# Fitting a minibinder to a DUF4913 domain-containing protein

A lone cysteine sits among charged and nonpolar side chains on a helical face of the target, a DUF4913 domain-containing protein from Actinomycetes. A 94-residue minibinder covers this face with its first two helices and a loop.

Target sequence: MVYASVVEFVENYLSLVYRRDVSEHSRRAWCPEWWKHAEGVVRLECLWRSWEHYRLDTRTGLSVWFLDHADPHMRELFDPGGPFKHCSVTKGHSDSLQPLPLRSPAHGLFTEPIG

Starting binder: NIIQKILRKLYLPTIEEILKKENLLFYEFYRLTEKKIEGGLSEEDFKEINAERSILLDELVSLYIRRSDIYRRAGIPARLSSFEEVEEWIRENN

Every structure and change in binding described here is computed, with nothing measured at the bench. Each mutant is made from, and compared with, the current lead, which at first is the starting binder.

## 1. Position 64

Problem: Would Y to R at binder position 64 disrupt binding?

Solution: Yes, predicted binding falls sharply. In helix 2, Y64 rests against the target's cysteine, C46, and with arginine the binder cannot be reliably placed. A flexible, charged chain probably covers the cysteine less well than a ring.

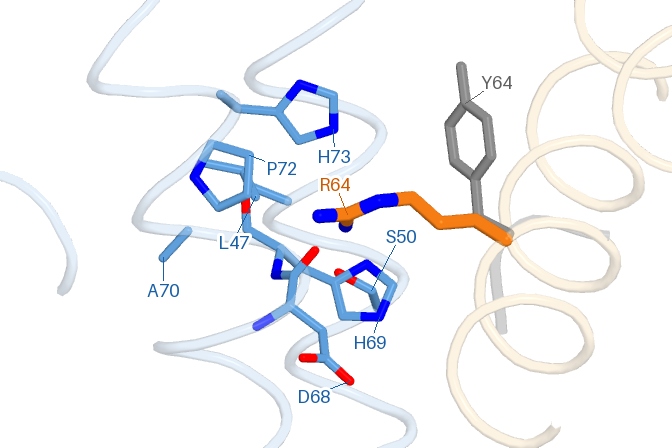
Y to R at position 64, overlaid on the lead's pose, with the old side chain gray, the new one orange and target residues, including H69 and H73, blue. Here and below, any dashes link polar atoms that lie close in one sampled model; the text follows the consensus of the predictions, so the two can differ.

## 2. Position 30

Problem: Would Y to F at position 30 make the binder hold the target any differently?

Solution: Yes, it is predicted to hold far more weakly. Y30 in helix 1 touches target A38 and E39, and removing its hydroxyl leaves no convincing complex. A wholly nonpolar ring may sit poorly beside the glutamate.

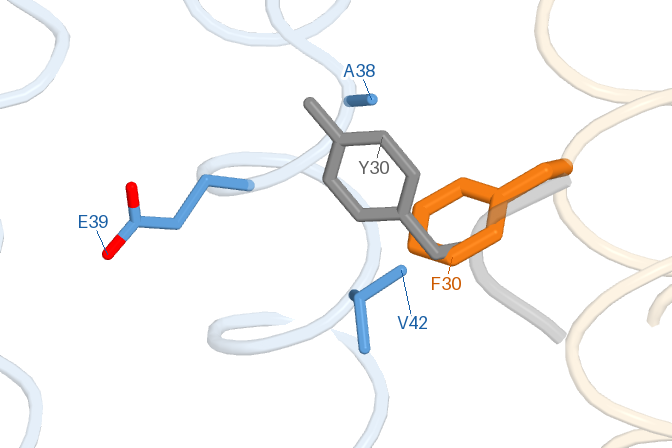
Y to F at position 30, with target A38, E39 and V42.

## 3. Positions 26, 29, 34 and 68

Problem: How does a mutant with F to I at position 26, F to Y at 29, E to H at 34 and S to A at 68 stack up against the current lead?

Solution: Far behind in predicted binding. In the lead, F26 and F29 cover target V42, E34 grazes target A38, and S68 hydrogen-bonds to target D68. The mutant's placement is uncertain, and no single replacement can be blamed.

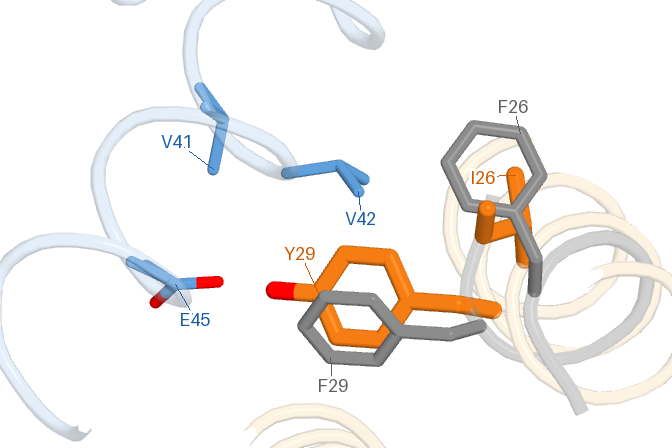
F to I at position 26 and F to Y at 29, overlaid on the lead's pose near target V41, V42 and E45.

## 4. Position 78

Problem: Would A to S at position 78 disrupt binding?

Solution: No, it enhances predicted binding, and this mutant becomes the current lead. Like alanine, serine in this binder loop lies against target D68, but it adds a hydrogen bond to the backbone of target L67. That bond, gained with little extra bulk, plausibly helps in this pose.

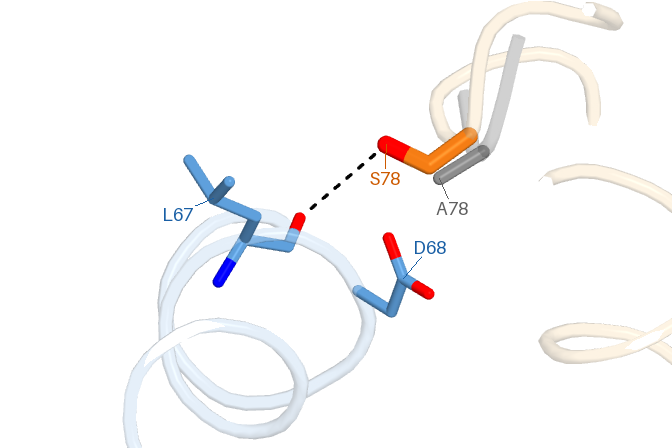
A to S at position 78, with target L67 and D68.

## 5. Position 58

Problem: Would D to N at position 58 change how tightly the binder holds?

Solution: Yes, modelled binding is much weaker. D58 in helix 2 forms a salt bridge with target R49, while the asparagine mutant finds no dependable pose. The two side chains are nearly the same size, which points to the lost negative charge.

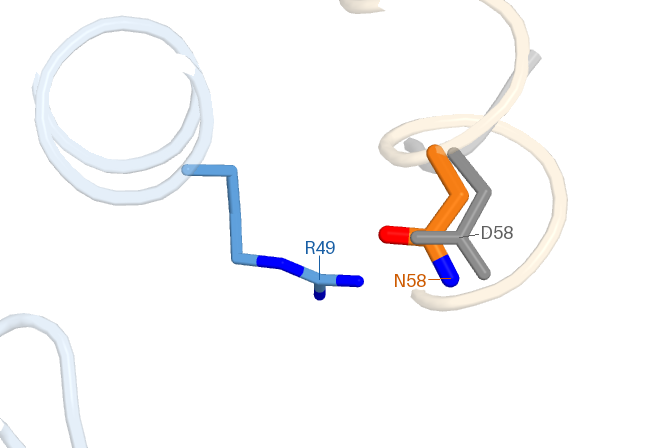
D to N at position 58, overlaid on the lead's pose beside target R49.

## 6. Position 72

Problem: How does R to K at position 72 compare with the current lead?

Solution: It trails badly in computed binding. R72 in helix 2 leans on target V64 and forms a salt bridge with target D68. Lysine keeps the charge but yields no trustworthy complex, suggesting that arginine's reach and flat, hydrogen-bonding tip matter too.

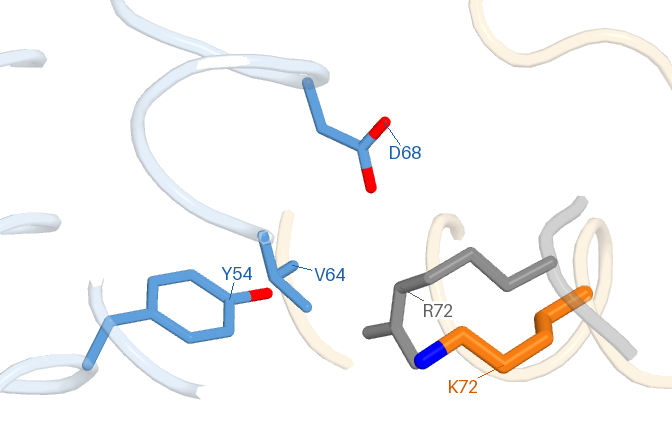
R to K at position 72, with target Y54, V64 and D68.

## 7. Position 37

Problem: Would I to Y at position 37 impair binding?

Solution: No, predicted binding improves, making this the current lead. I37 in helix 1 touches target K36 and A38, whereas tyrosine keeps only K36. The binder shifts: F26 gains target E39 and F29 gains target A38 and V41, while other contacts lapse, including Y30 with target E39. The benefit may lie in this reseating.

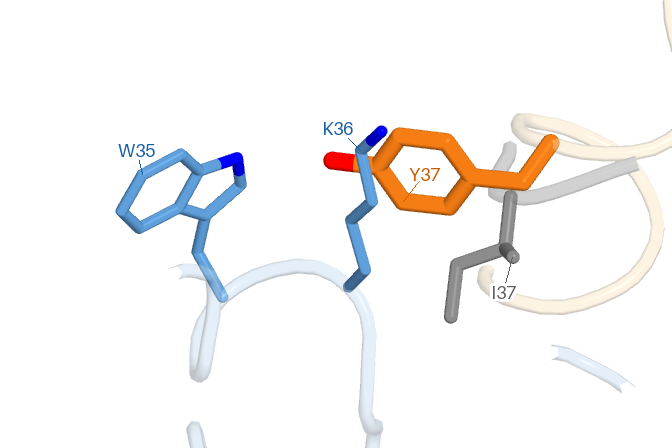
I to Y at position 37 near target W35 and K36, with the old binder overlaid on the new pose.

## 8. Position 29

Problem: Would F to V at position 29 leave binding any different?

Solution: Essentially no different, by prediction, so the lead keeps F29. The ring in helix 1 spans target A38, V41 and V42, while valine reaches only V42. The pose shifts, and gains such as F26 on target R43 and T33 on target V41 may offset losses here and at binder Y37 and L57.

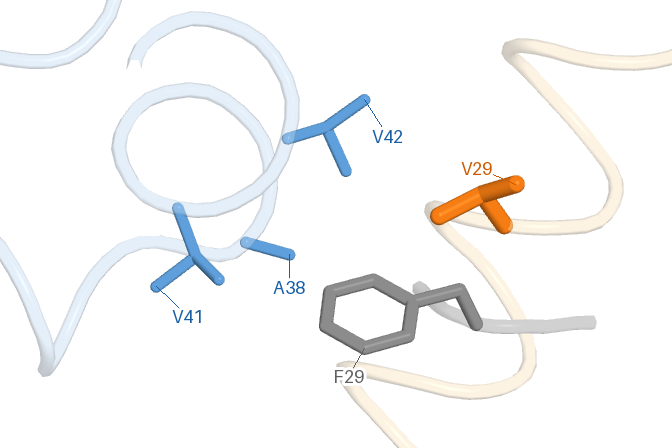
F to V at position 29, with target A38, V41 and V42.

## 9. Position 78

Problem: How does S to A at position 78 stack up against the current lead?

Solution: Roughly level in predicted binding, and S78 stays. In this lead, serine hydrogen-bonds to target D68; alanine gives up the bond but still touches that residue. Serine's earlier advantage seems to depend on the surrounding pose.

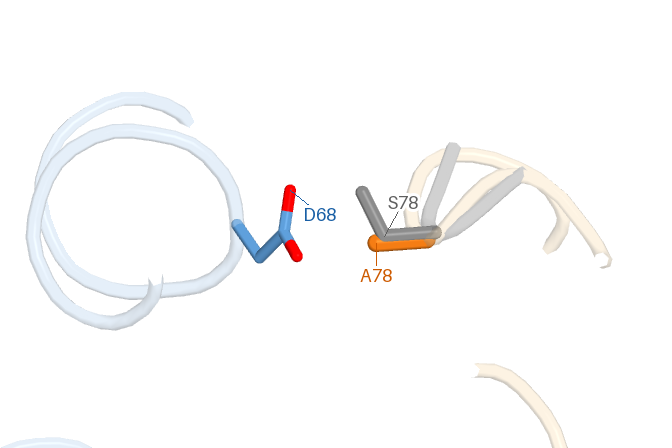
S to A at position 78, with target D68.

## 10. Positions 29, 37, 64 and 68

Problem: Would F to L at position 29, Y to N at 37, Y to N at 64 and S to Y at 68 together disrupt binding?

Solution: Yes, the predicted loss is large, with no clear docking. In the lead, F29 lies on the target's nonpolar patch and Y37 on target K36. Y64 covers target C46 and hydrogen-bonds to target H69 and H73, while S68 bonds to target Y54 and H69. Lost rings or crowding at binder position 68 could be responsible, but the effects cannot be separated.

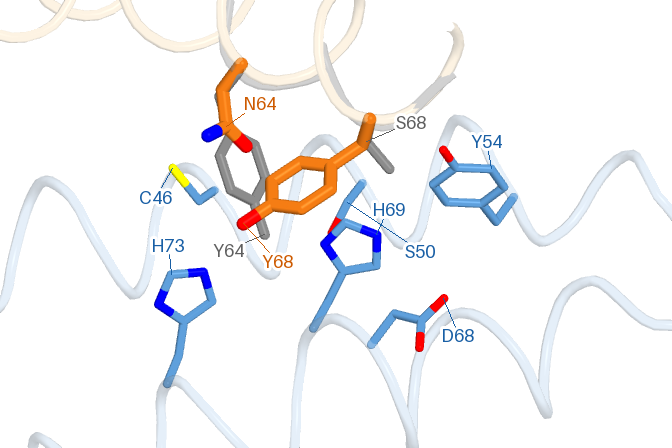
Y to N at position 64 and S to Y at 68, overlaid on the lead's pose near target C46, Y54, H69 and H73.

## 11. Position 78

Problem: Would S to H at position 78 alter the binder's grip?

Solution: Yes, it is expected to be far weaker. Histidine still touches and hydrogen-bonds to target D68, so its own contacts do not explain the drop. Elsewhere, R72 leaves target V64 and D58 loses a backbone hydrogen bond with target R49, hinting that the larger ring unsettles helix 2.

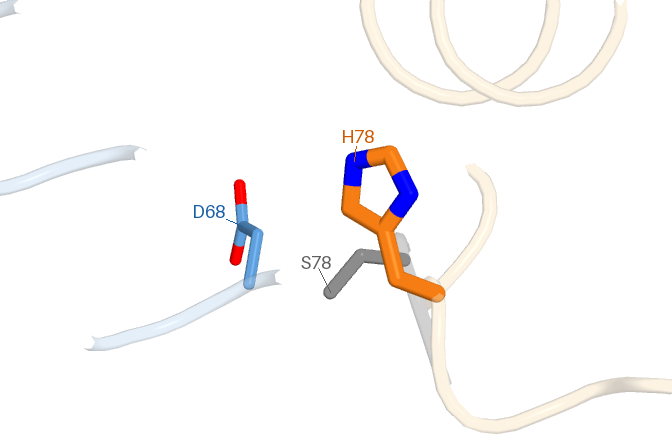
S to H at position 78, with target D68.

## 12. Position 61

Problem: Where does V to P at position 61 stand against the current lead?

Solution: Far behind on modelled binding. V61 nestles against target E45, C46 and R49, and the mutant has no credible placement. Proline lacks the backbone NH that a helix uses for hydrogen bonding, so it probably distorts helix 2.

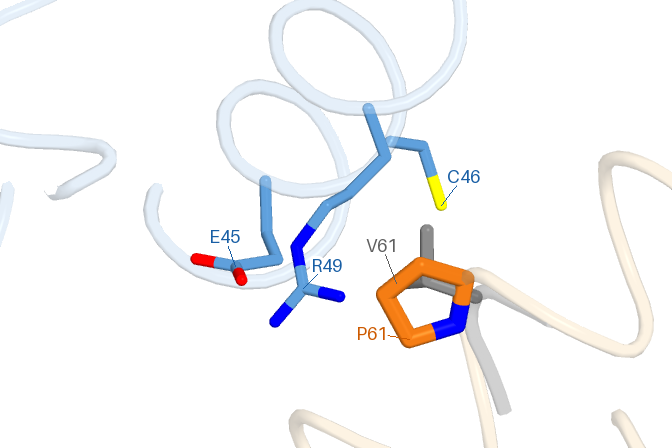
V to P at position 61, with target E45, C46 and R49.

## 13. Positions 29, 30, 37 and 78

Problem: Would F to V at position 29, Y to V at 30, Y to I at 37 and S to T at 78 together disrupt binding?

Solution: No, predicted binding strengthens, and all four pass into the current lead. Both valines settle on target V42, giving up the rings' contact with target A38. I37 extends beyond target K36 to H37 and A38, and T78 keeps the hydrogen bond to target D68.

The binder shifts, bringing F26, T33 and E34 onto target R43, V41 and A38 respectively, while L57 leaves target V41 and V42. Smaller side chains may let helix 1 sit better, but none earns sole credit; V29 alone makes little difference.

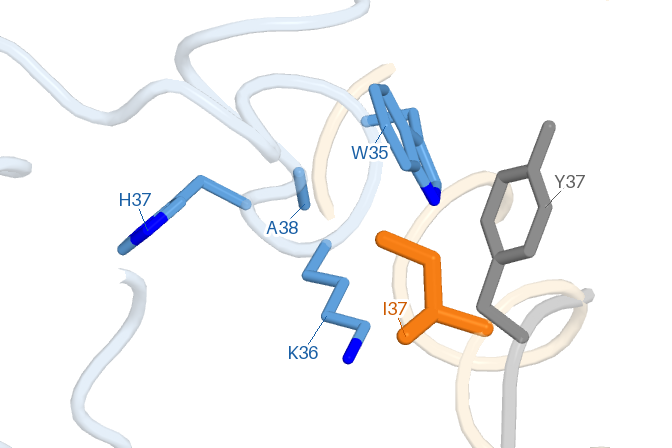
Y to I at position 37 near target K36, H37 and A38, with the old binder overlaid on the new pose.

## 14. Position 61

Problem: Would V to Q at position 61 make the binder hold any differently?

Solution: Yes, more weakly, the prediction says. Valine touches target C46, R49 and S50; glutamine keeps only R49, adding a hydrogen bond to its backbone. Binder I37 also loses target K36. The new bond apparently does not repay the lost packing.

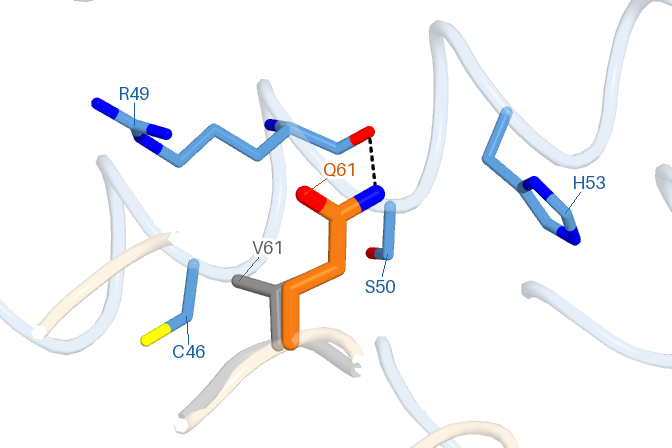
V to Q at position 61, with target C46, R49, S50 and H53.

## 15. Position 61

Problem: How does V to R at position 61 fare against the current lead?

Solution: It falls far short in predicted binding, with no reliable pose. Arginine is probably too long for valine's niche between target C46, R49 and S50, and its charge may repel target R49.

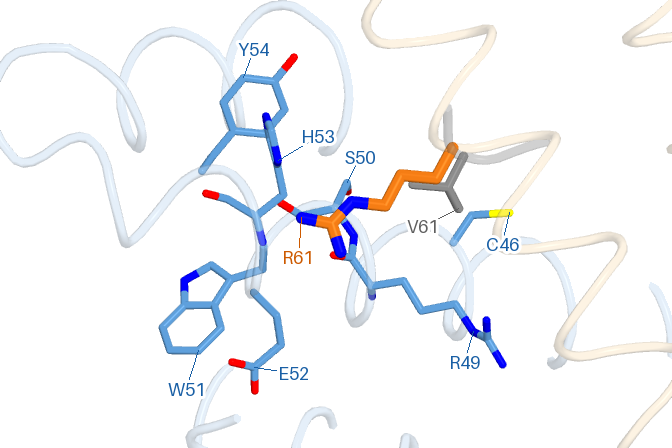
V to R at position 61, overlaid on the lead's pose near target C46, R49 and S50.

## 16. Position 89

Problem: Would W to F at position 89 disturb binding?

Solution: No, computed binding looks about the same, and W89 stays. This position lies in binder helix 3, where neither ring makes lasting contact with the target.

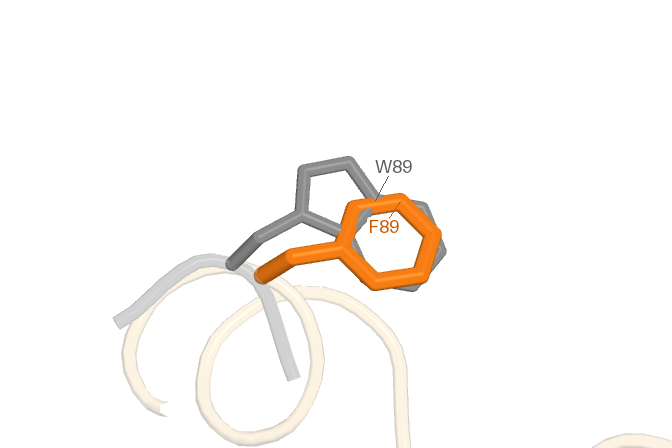
W to F at position 89, with no target residue close enough to draw.

## What this target wants

The best design overall is mutant 13, predicted to bind far better than the start. It differs by F to V at position 29, Y to V at 30 and A to T at 78.

Final binder: NIIQKILRKLYLPTIEEILKKENLLFYEVVRLTEKKIEGGLSEEDFKEINAERSILLDELVSLYIRRSDIYRRAGIPTRLSSFEEVEEWIRENN

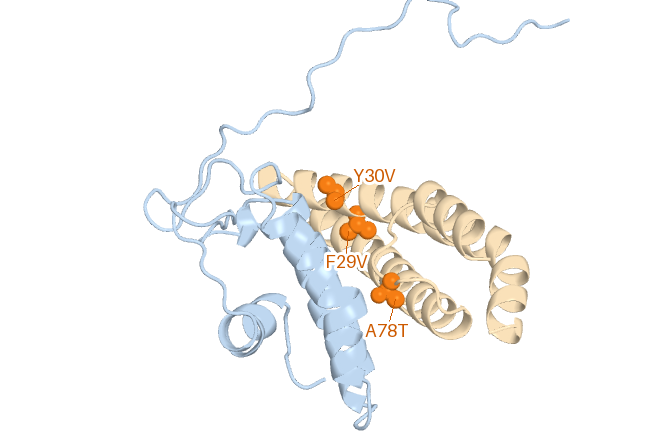
The final complex, with the target pale blue, the binder pale orange and side chains that differ from the start as orange spheres.

The predictions favor nonpolar cover for target C46, supplied by binder L60, compact V61 and aromatic Y64. Around it they favor specific charges: binder D58 facing target R49, and R72 facing target D68. Binder R53 also pairs with target E45, and I65 rests on target H53 and Y54, though neither is varied here.

In helix 1, the favored set is F26, V29, V30, T33 and I37, spread over the target's patch around A38 and V42. Near target D68, it is the small hydroxyl-bearing S68 and T78, although a hydroxyl at 78 does not help in every pose.

The predictions argue against proline or long polar chains at binder position 61, arginine at 64, asparagine at 58, lysine at 72 and histidine at 78. Position 30 shows that resemblance is an unreliable guide: phenylalanine in place of tyrosine fares badly, yet valine belongs to the best combination.